The target is a putative two-component response regulator from Sphingomonas, possibly a single domain of that protein.

Target sequence: MSCTDVVKLLDGLRVLVVEDEPLIGMAVEEAIRDAGGLAEHVDSDRAAYSRLQDGARTLDALIVDVNLGEGTTGFDVARFARRLNARLPVVYLSGGPEEWATWFGVDDATFLAKPVTDAELVQTIARLSGREDGPPCQMPHPA

Starting minibinder sequence: MSKLRKELVEILYERYSGNLEFLGKLMKVVEEYPVEEMLDKLIEVMEEEGEYDEEVLEKLVEAIENN

Predicted complex (target, then binder):
Amino acid sequence: MSCTDVVKLLDGLRVLVVEDEPLIGMAVEEAIRDAGGLAEHVDSDRAAYSRLQDGARTLDALIVDVNLGEGTTGFDVARFARRLNARLPVVYLSGGPEEWATWFGVDDATFLAKPVTDAELVQTIARLSGREDGPPCQMPHPA
Amino acid sequence: MSKLRKELVEILYERYSGNLEFLGKLMKVVEEYPVEEMLDKLIEVMEEEGEYDEEVLEKLVEAIENN
């Protein structure tokens, strides 16, 4: 494999991952990093609120599990995030029905059912961030 | 969703977000039933699941009566 591959699909994108199950969080974080992204993983709503208060505007996307075990839900985290960064792309991960995102989710959020594949996750983040899908056209157009 | 229904969602979410499966059952009632039947059906689901809460019902009644 060549180290001269084109710029990776998520290159430079900063993504906060909020997921209380450690193996899922690590897998999501790894998928983002393998695609060139800067993943930060927190495992609770409380840690998510702290990180968002420290700089929600530095984030390019929020990936949040709906069910965070104890405390508030991923819907609450996303609402908090949007108050601090109104256009932040939000992806909900859920083992529950998609209808929950319709009822409780922030506007213009994307829902991904667990289990999610690495490809599905990466492509979703890329799409929400305005990135092209495909290797040969990562170069900027001459303006 | 109507303004009233959104208000009802907020009331139910505030109390029941700790049990999203149960909250989802309540939301199907809010989504599928007309307002005049909705309260009775919500009470029925709450009683069946052992999640009856008088304070929540008072808020729901107040919201419905103010619309």

All structures and outcomes described here are computed, and none rests on a binding measurement.

Trial 1 introduces p.Leu20Ile + p.Lys28Gln into the starting binder, and the modelled interface deteriorates sharply. Both positions lie in the binder's second helix, where Leu20 packs against target Thr73 and Trp100, and Lys28 forms a salt bridge with target Glu99. The variant cannot be placed reliably on the target. Glutamine removes the positive charge and isoleucine moves a branch next to the backbone, so either could be responsible. The starting design remains the incumbent, the best design so far.

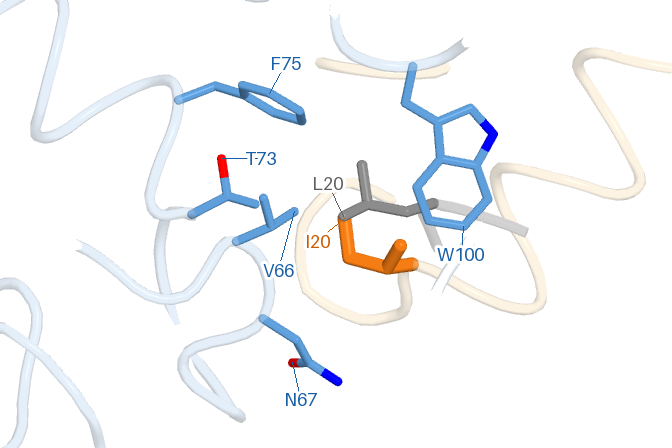
Mutation p.Leu20Ile is shown with target Val66, Asn67, Thr73, Phe75 and Trp100, with the old side chain gray, the new one orange and target residues blue. Throughout, dashed lines are the polar contacts of just the one model drawn; the description keeps to bonds found in a majority of the models.

Trial 2, p.Ser17Ala + p.Glu31Asp, is predicted to destabilize the complex. Binder position 17, in a loop, only grazes target Thr73 as either serine or alanine. In the second helix, Glu31 rests against target Trp103, whereas the shorter aspartate hardly reaches it. Reduced contact with the indole ring is a plausible cause, although the mutations are not separated. Neither is kept.

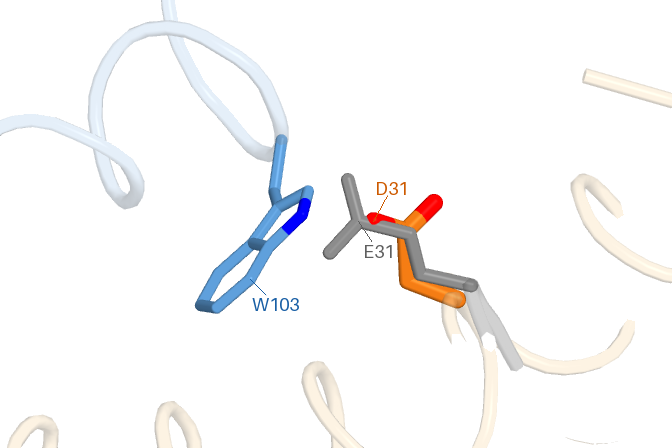
Mutation p.Glu31Asp is shown with target Trp103.

With p.Lys6Arg in trial 3, the modelled interface is essentially unchanged. Neither lysine nor arginine at this position in the binder's first helix makes a persistent contact with the target, and the exchange preserves the charge. The incumbent retains Lys6.

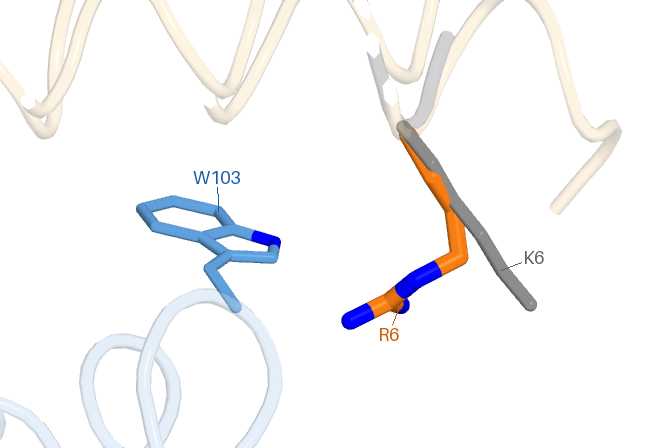
Mutation p.Lys6Arg is shown with target Trp103.

Trial 4 combines p.Tyr13Asn + p.Lys28Leu and is predicted to destabilize the complex severely. From the first helix, binder Tyr13 hydrogen-bonds to target Thr73 and Asp76 while packing against Phe75, Asp76 and Phe104. Asparagine is polar but lacks the reach and aromatic surface to do both jobs, and leucine cannot replace the salt bridge from binder Lys28 to target Glu99. Either loss might explain why no dependable binding arrangement emerges, and the variant is discarded.

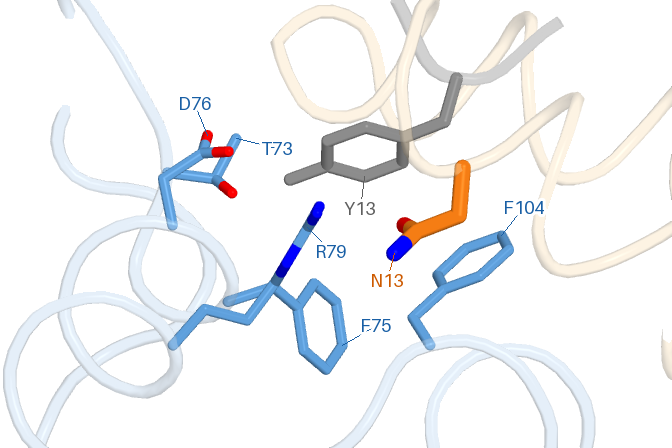
Mutation p.Tyr13Asn is shown with target Thr73, Phe75, Asp76, Arg79 and Phe104.

In trial 5, p.Glu21Pro + p.Leu23Val + p.Met27Leu, the modelled interface deteriorates greatly. These residues of the binder's second helix meet a group of target aromatics: Glu21 lies against Trp100, Leu23 against Phe104, and Met27 against Trp103 and Phe104. The variant's position on the target is uncertain. Proline may distort the helix because it lacks a backbone hydrogen-bond donor, but the other two mutations also reshape the packing surface. The incumbent stands.

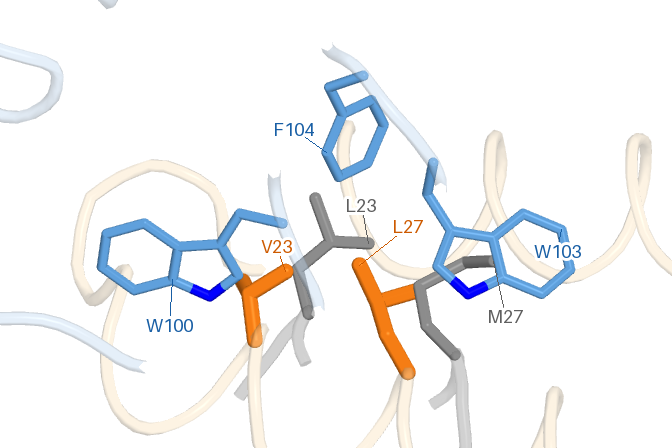
Mutations p.Met27Leu and p.Leu23Val are shown with target Trp100, Trp103 and Phe104.

Trial 6 pairs p.Glu21Met + p.Leu23Val, with a predicted destabilization of the complex. Binder Met21 still packs against target Trp100, Val23 still meets target Phe104, and binder Leu20 adds contact with target Phe75. These contacts do not account for the decline. Valine's low helix propensity or the loss of an acidic side chain could contribute, and neither mutation is adopted.

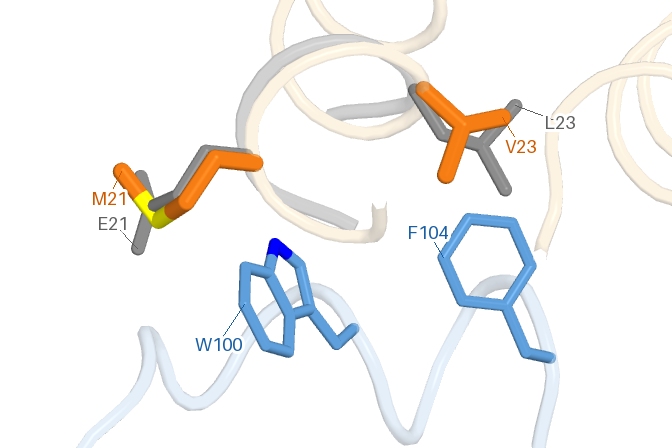
Mutations p.Leu23Val and p.Glu21Met are shown with target Trp100 and Phe104.

Trial 7 makes the single mutation p.Leu23Ala, and the modelled interface improves. Alanine keeps the contact with target Phe104 despite its smaller size. Binder Leu20 now also reaches Phe104, and binder Glu10 forms a salt bridge with target Arg79, while binder Val9 loses contact with Phe104 and Tyr13 with Phe75. A small, helix-favoring residue may let the binder settle differently around Phe104, which the branched valine might not allow. This variant becomes the incumbent.

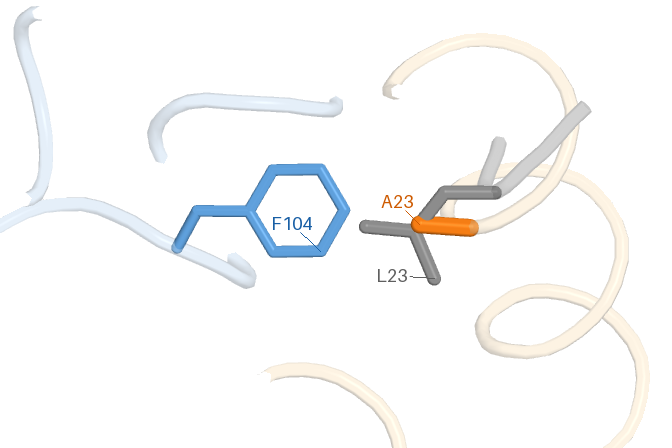
Mutation p.Leu23Ala is shown with target Phe104.

Trial 8 adds p.Met1Phe + p.Glu31Gln and is predicted to destabilize the complex. At the binder's N-terminus, Phe1 packs against target Trp103, which methionine only brushes. Gln31 keeps its packing on that tryptophan and adds a hydrogen bond. Elsewhere, binder Tyr13 trades contact with target Arg79 for Phe75, Ala23 leaves target Phe104, and the salt bridge from binder Glu10 to Arg79 disappears. The gains at Trp103 may therefore come at the expense of the overall fit. The pair is dropped.

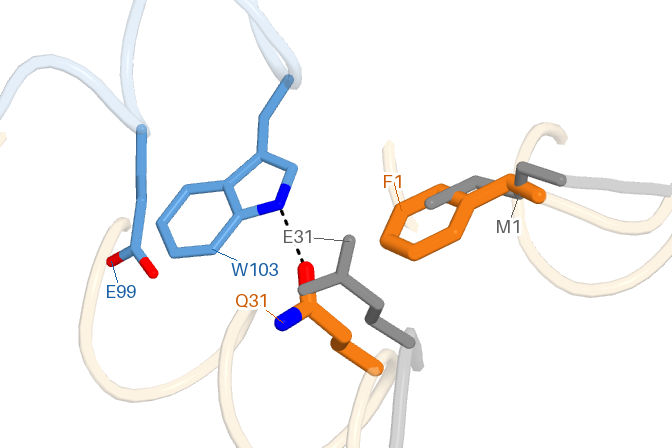
Mutations p.Glu31Gln and p.Met1Phe are shown with target Glu99 and Trp103.

Under p.Met27Leu alone, in trial 9, the modelled interface deteriorates markedly. Leucine still touches target Trp103 and Phe104, and binder Tyr13 regains target Phe75. However, binder Ala23 loses Phe104, and Lys28 loses its salt bridge with target Glu99. Flexible, unbranched methionine probably fits against the two rings in a way that leucine cannot without displacing its neighbors. This mutation may also have contributed to the result of trial 5. Met27 stays.

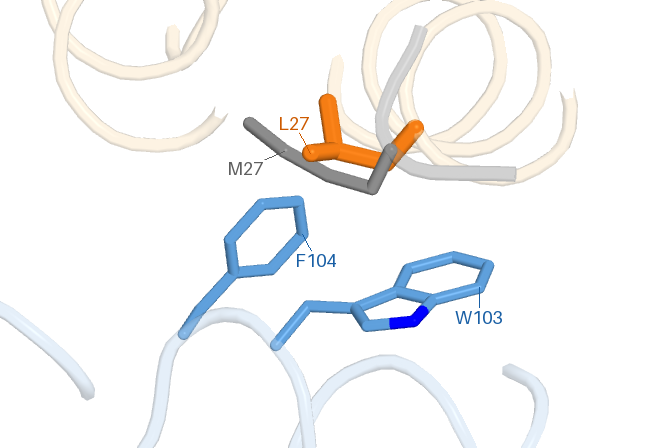
Mutation p.Met27Leu is shown with target Trp103 and Phe104.

For trial 10, p.Tyr13Arg + p.Glu21Gln + p.Lys28Tyr, the prediction is a strong destabilization, with no reliable placement of the binder. In the incumbent, Tyr13 hydrogen-bonds to target Thr73 and Asp76 and packs against Asp76, Arg79 and Phe104. Arginine could in principle pair with Asp76, but it lacks the phenol ring and brings positive charge near Arg79. Glutamine neutralizes binder position 21 beside target Trp100, and tyrosine removes the charge that binder Lys28 offers target Glu99. The individual effects are unresolved, and none of the mutations is retained.

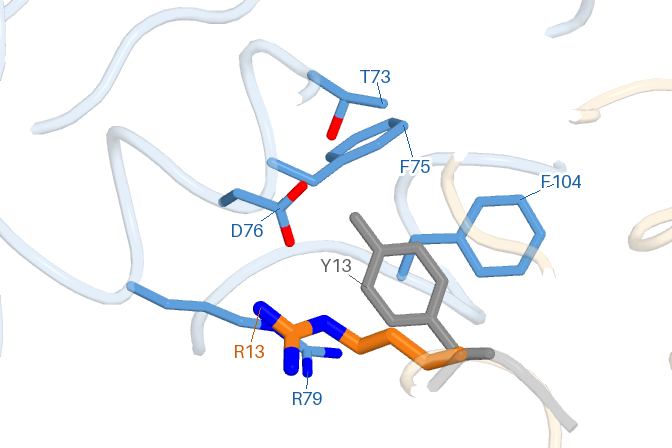
Mutation p.Tyr13Arg is shown with target Thr73, Phe75, Asp76, Arg79 and Phe104, with the variant superimposed on the earlier design's pose.

Trial 11 tests p.Leu20Tyr + p.Met27Val, and the modelled interface deteriorates severely. Binder Leu20 sits among target Thr73, Phe75, Trp100 and Phe104, a largely nonpolar site where tyrosine may be too bulky. Valine at binder position 27 is shorter than methionine and, like leucine, branched, so it may fit Trp103 and Phe104 poorly. No trustworthy arrangement is available to distinguish these possibilities, and the incumbent is unchanged.

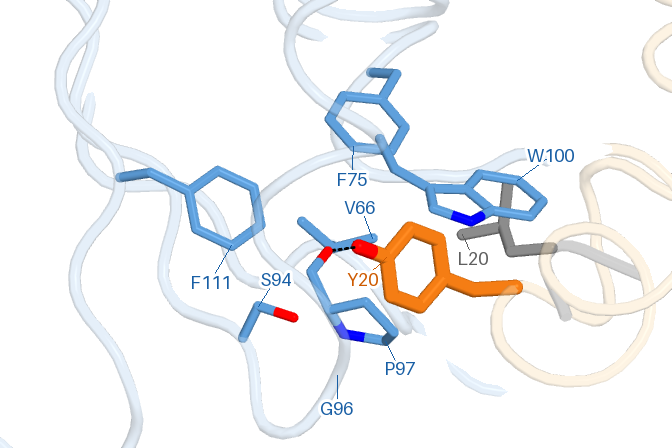
Mutation p.Leu20Tyr is shown with target Val66, Phe75, Ser94, Gly96, Pro97, Trp100 and Phe111.

Trial 12, p.Met1Pro, is predicted to destabilize the complex greatly. The variant has no well-defined position on the target, although the incumbent's Met1 makes only glancing contact with target Trp103. So marginal a contact does not explain an effect of this size. The mutation is not adopted in this trial.

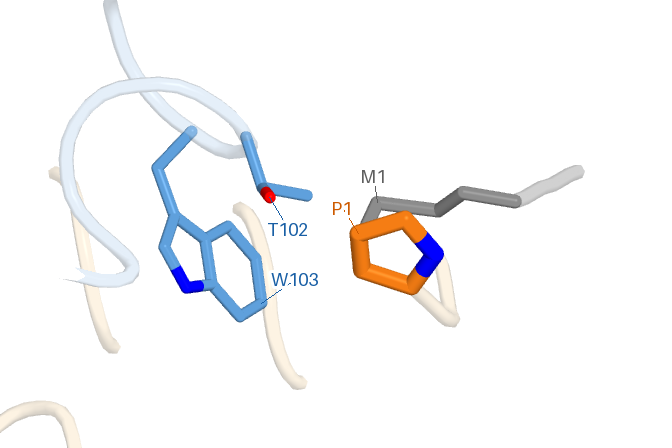
Mutation p.Met1Pro is shown with target Thr102 and Trp103.

With p.Val9Leu in trial 13, the modelled interface deteriorates substantially. Val9, in the binder's first helix, lightly touches target Trp103, whereas the larger leucine holds no lasting target contact. The salt bridge between binder Lys28 and target Glu99 is also lost. Extra bulk here may shift the binder's helices or their seating on the target. The incumbent keeps valine.

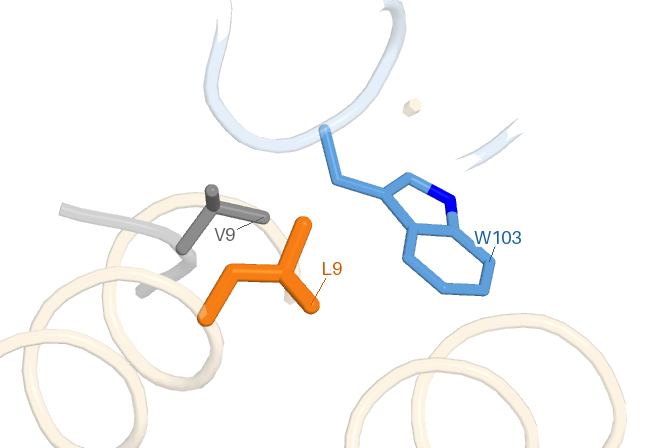
Mutation p.Val9Leu is shown with target Trp103.

Trial 14 introduces p.Lys28Tyr + p.Glu31Ala, for which a large destabilization is predicted. In the incumbent, both binder side chains lie against target Trp103, and Lys28 also pairs with target Glu99. Tyrosine cannot form that salt bridge, and alanine is probably too short to cover the indole. The variant adopts no convincing bound arrangement and is set aside, with neither mutation singled out as the cause.

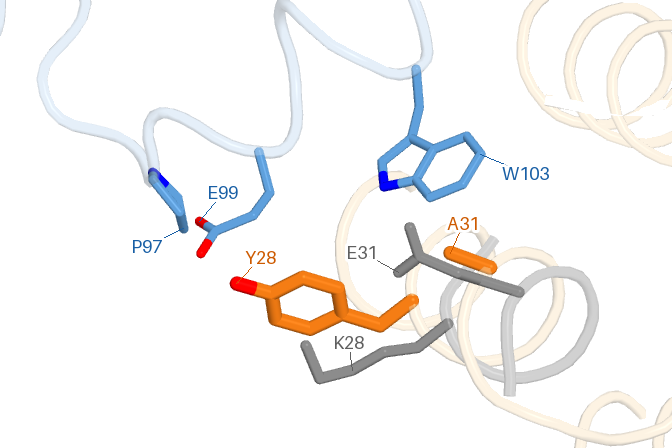
Mutations p.Lys28Tyr and p.Glu31Ala are shown with target Pro97, Glu99 and Trp103.

In trial 15, p.Val9Asp + p.Tyr13Arg + p.Glu21Val, the modelled interface deteriorates sharply and the binder's placement is unresolved. Aspartate puts a charge at binder position 9, near the target's aromatic surface. Arginine removes the tyrosine that links target Thr73, Asp76 and Phe104, and valine substitutes a short, branched side chain for the glutamate lying against target Trp100. Any of these could be costly, and all are discarded.

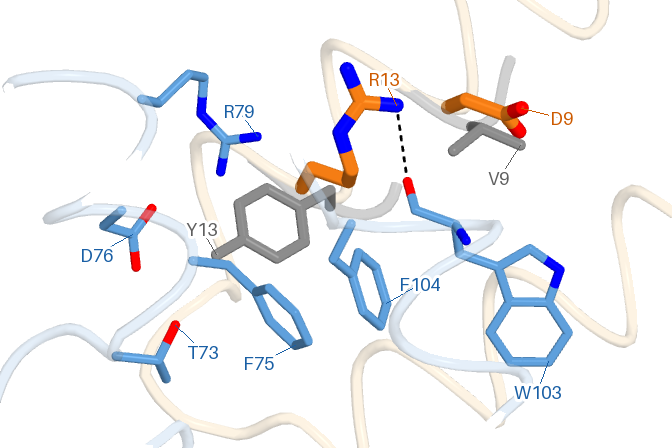
Mutations p.Tyr13Arg and p.Val9Asp are shown with target Thr73, Phe75, Asp76, Arg79, Trp103 and Phe104.

Trial 16, p.Leu12Ile + p.Lys41Glu, is predicted to stabilize the complex. Neither position, in the binder's first and third helices respectively, makes sustained contact with the target before or after mutation. Nevertheless, binder Val9 regains target Phe104 and Tyr13 regains target Phe75, while both Glu10 and Tyr13 lose their contacts with target Arg79. The benefit appears indirect, perhaps arising from altered helix packing or surface charge, and cannot be assigned to either mutation. Both enter the incumbent.

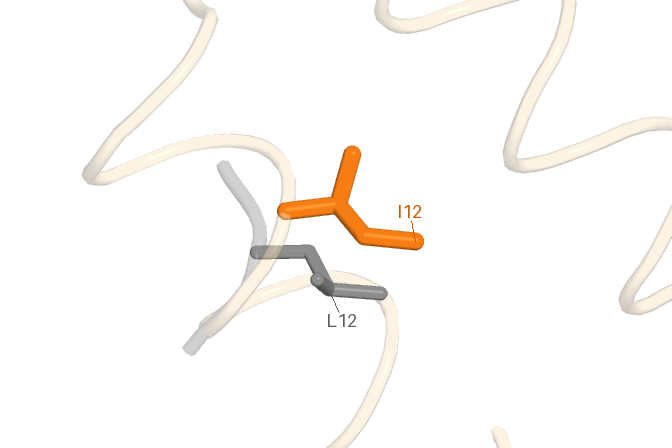
Mutation p.Leu12Ile is shown, with no target residue near enough to be drawn.

Trial 17 applies p.Met1Pro + p.Val9Ala + p.Asp53Asn, and the modelled interface improves. Binder Ala9 preserves valine's packing against target Phe104. Positions 1 and 53, both outside the binder's helices, have no persistent target contact in either form, but binder Lys6 gains a salt bridge with target Asp107. A smaller residue at position 9 may let the first helix approach more closely, consistent with the poor showing of leucine, although no mutation is isolated here. Pro1 is accommodated despite trial 12, so its effect seems to depend on the surrounding sequence. All three mutations are carried forward.

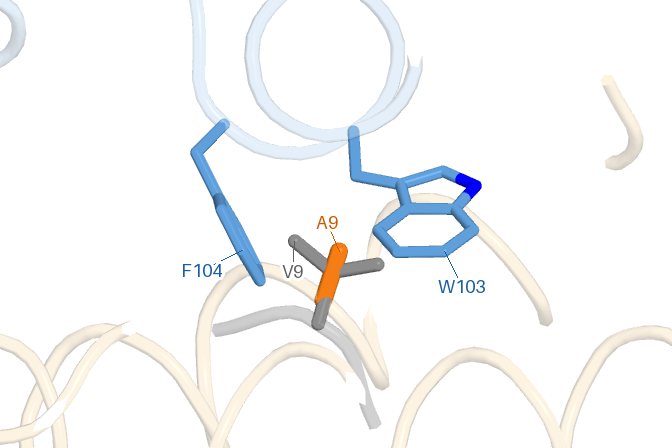
Mutation p.Val9Ala is shown with target Trp103 and Phe104.

The design from trial 17 is the best overall, carrying p.Met1Pro + p.Val9Ala + p.Leu12Ile + p.Leu23Ala + p.Lys41Glu + p.Asp53Asn. Its interface is modelled with confidence and is predicted to be far better than that of the starting binder.

Final sequence: PSKLRKELAEIIYERYSGNLEFAGKLMKVVEEYPVEEMLDELIEVMEEEGEYNEEVLEKLVEAIENN

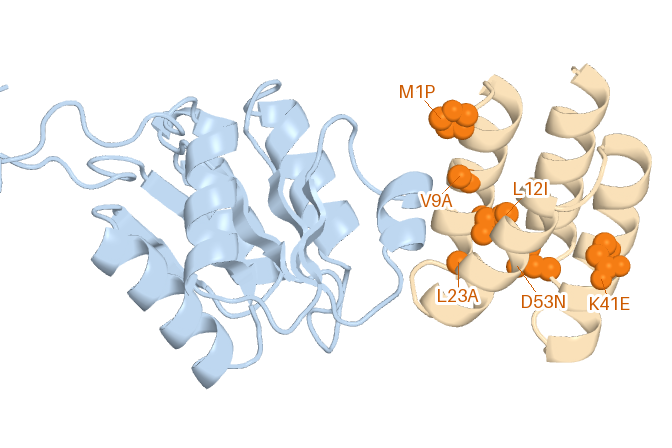
The whole final complex is shown with the target pale blue, the binder pale orange and the side chains that differ from the start as orange spheres.

For this target, the predictions favor a binder whose first two helices cover the aromatic surface of Phe75, Trp100, Trp103 and Phe104. On the binder, the favored side chains are leucine at position 20, against target Phe75, Trp100 and Phe104, and flexible methionine at 27, against Trp103 and Phe104. Small residues suit positions 9 and 23 beside Phe104, with alanine directly supported at 23 and supported only in combination at 9. Tyrosine at binder position 13 joins aromatic packing to hydrogen bonds with target Thr73 and Asp76.

Around this core, the predictions favor long polar side chains. Binder Lys28 pairs with target Glu99 and lies against Trp103, and binder Lys6 pairs with target Asp107. Binder Glu21 rests on Trp100, while Glu31 packs against and hydrogen-bonds to Trp103 despite sitting near the like charge of target Glu99. A salt bridge to target Arg79 appears dispensable.

The clearest changes to avoid are leucine at binder positions 9 and 27, each strongly unfavorable on its own in the predictions. Every variant replacing Tyr13, Leu20, Glu21, Lys28 or Glu31 is also predicted to fare worse, although always alongside other mutations. Overall, the predictions favor preserving these contacts and trimming bulk beside target Phe104 over adding larger hydrophobic side chains.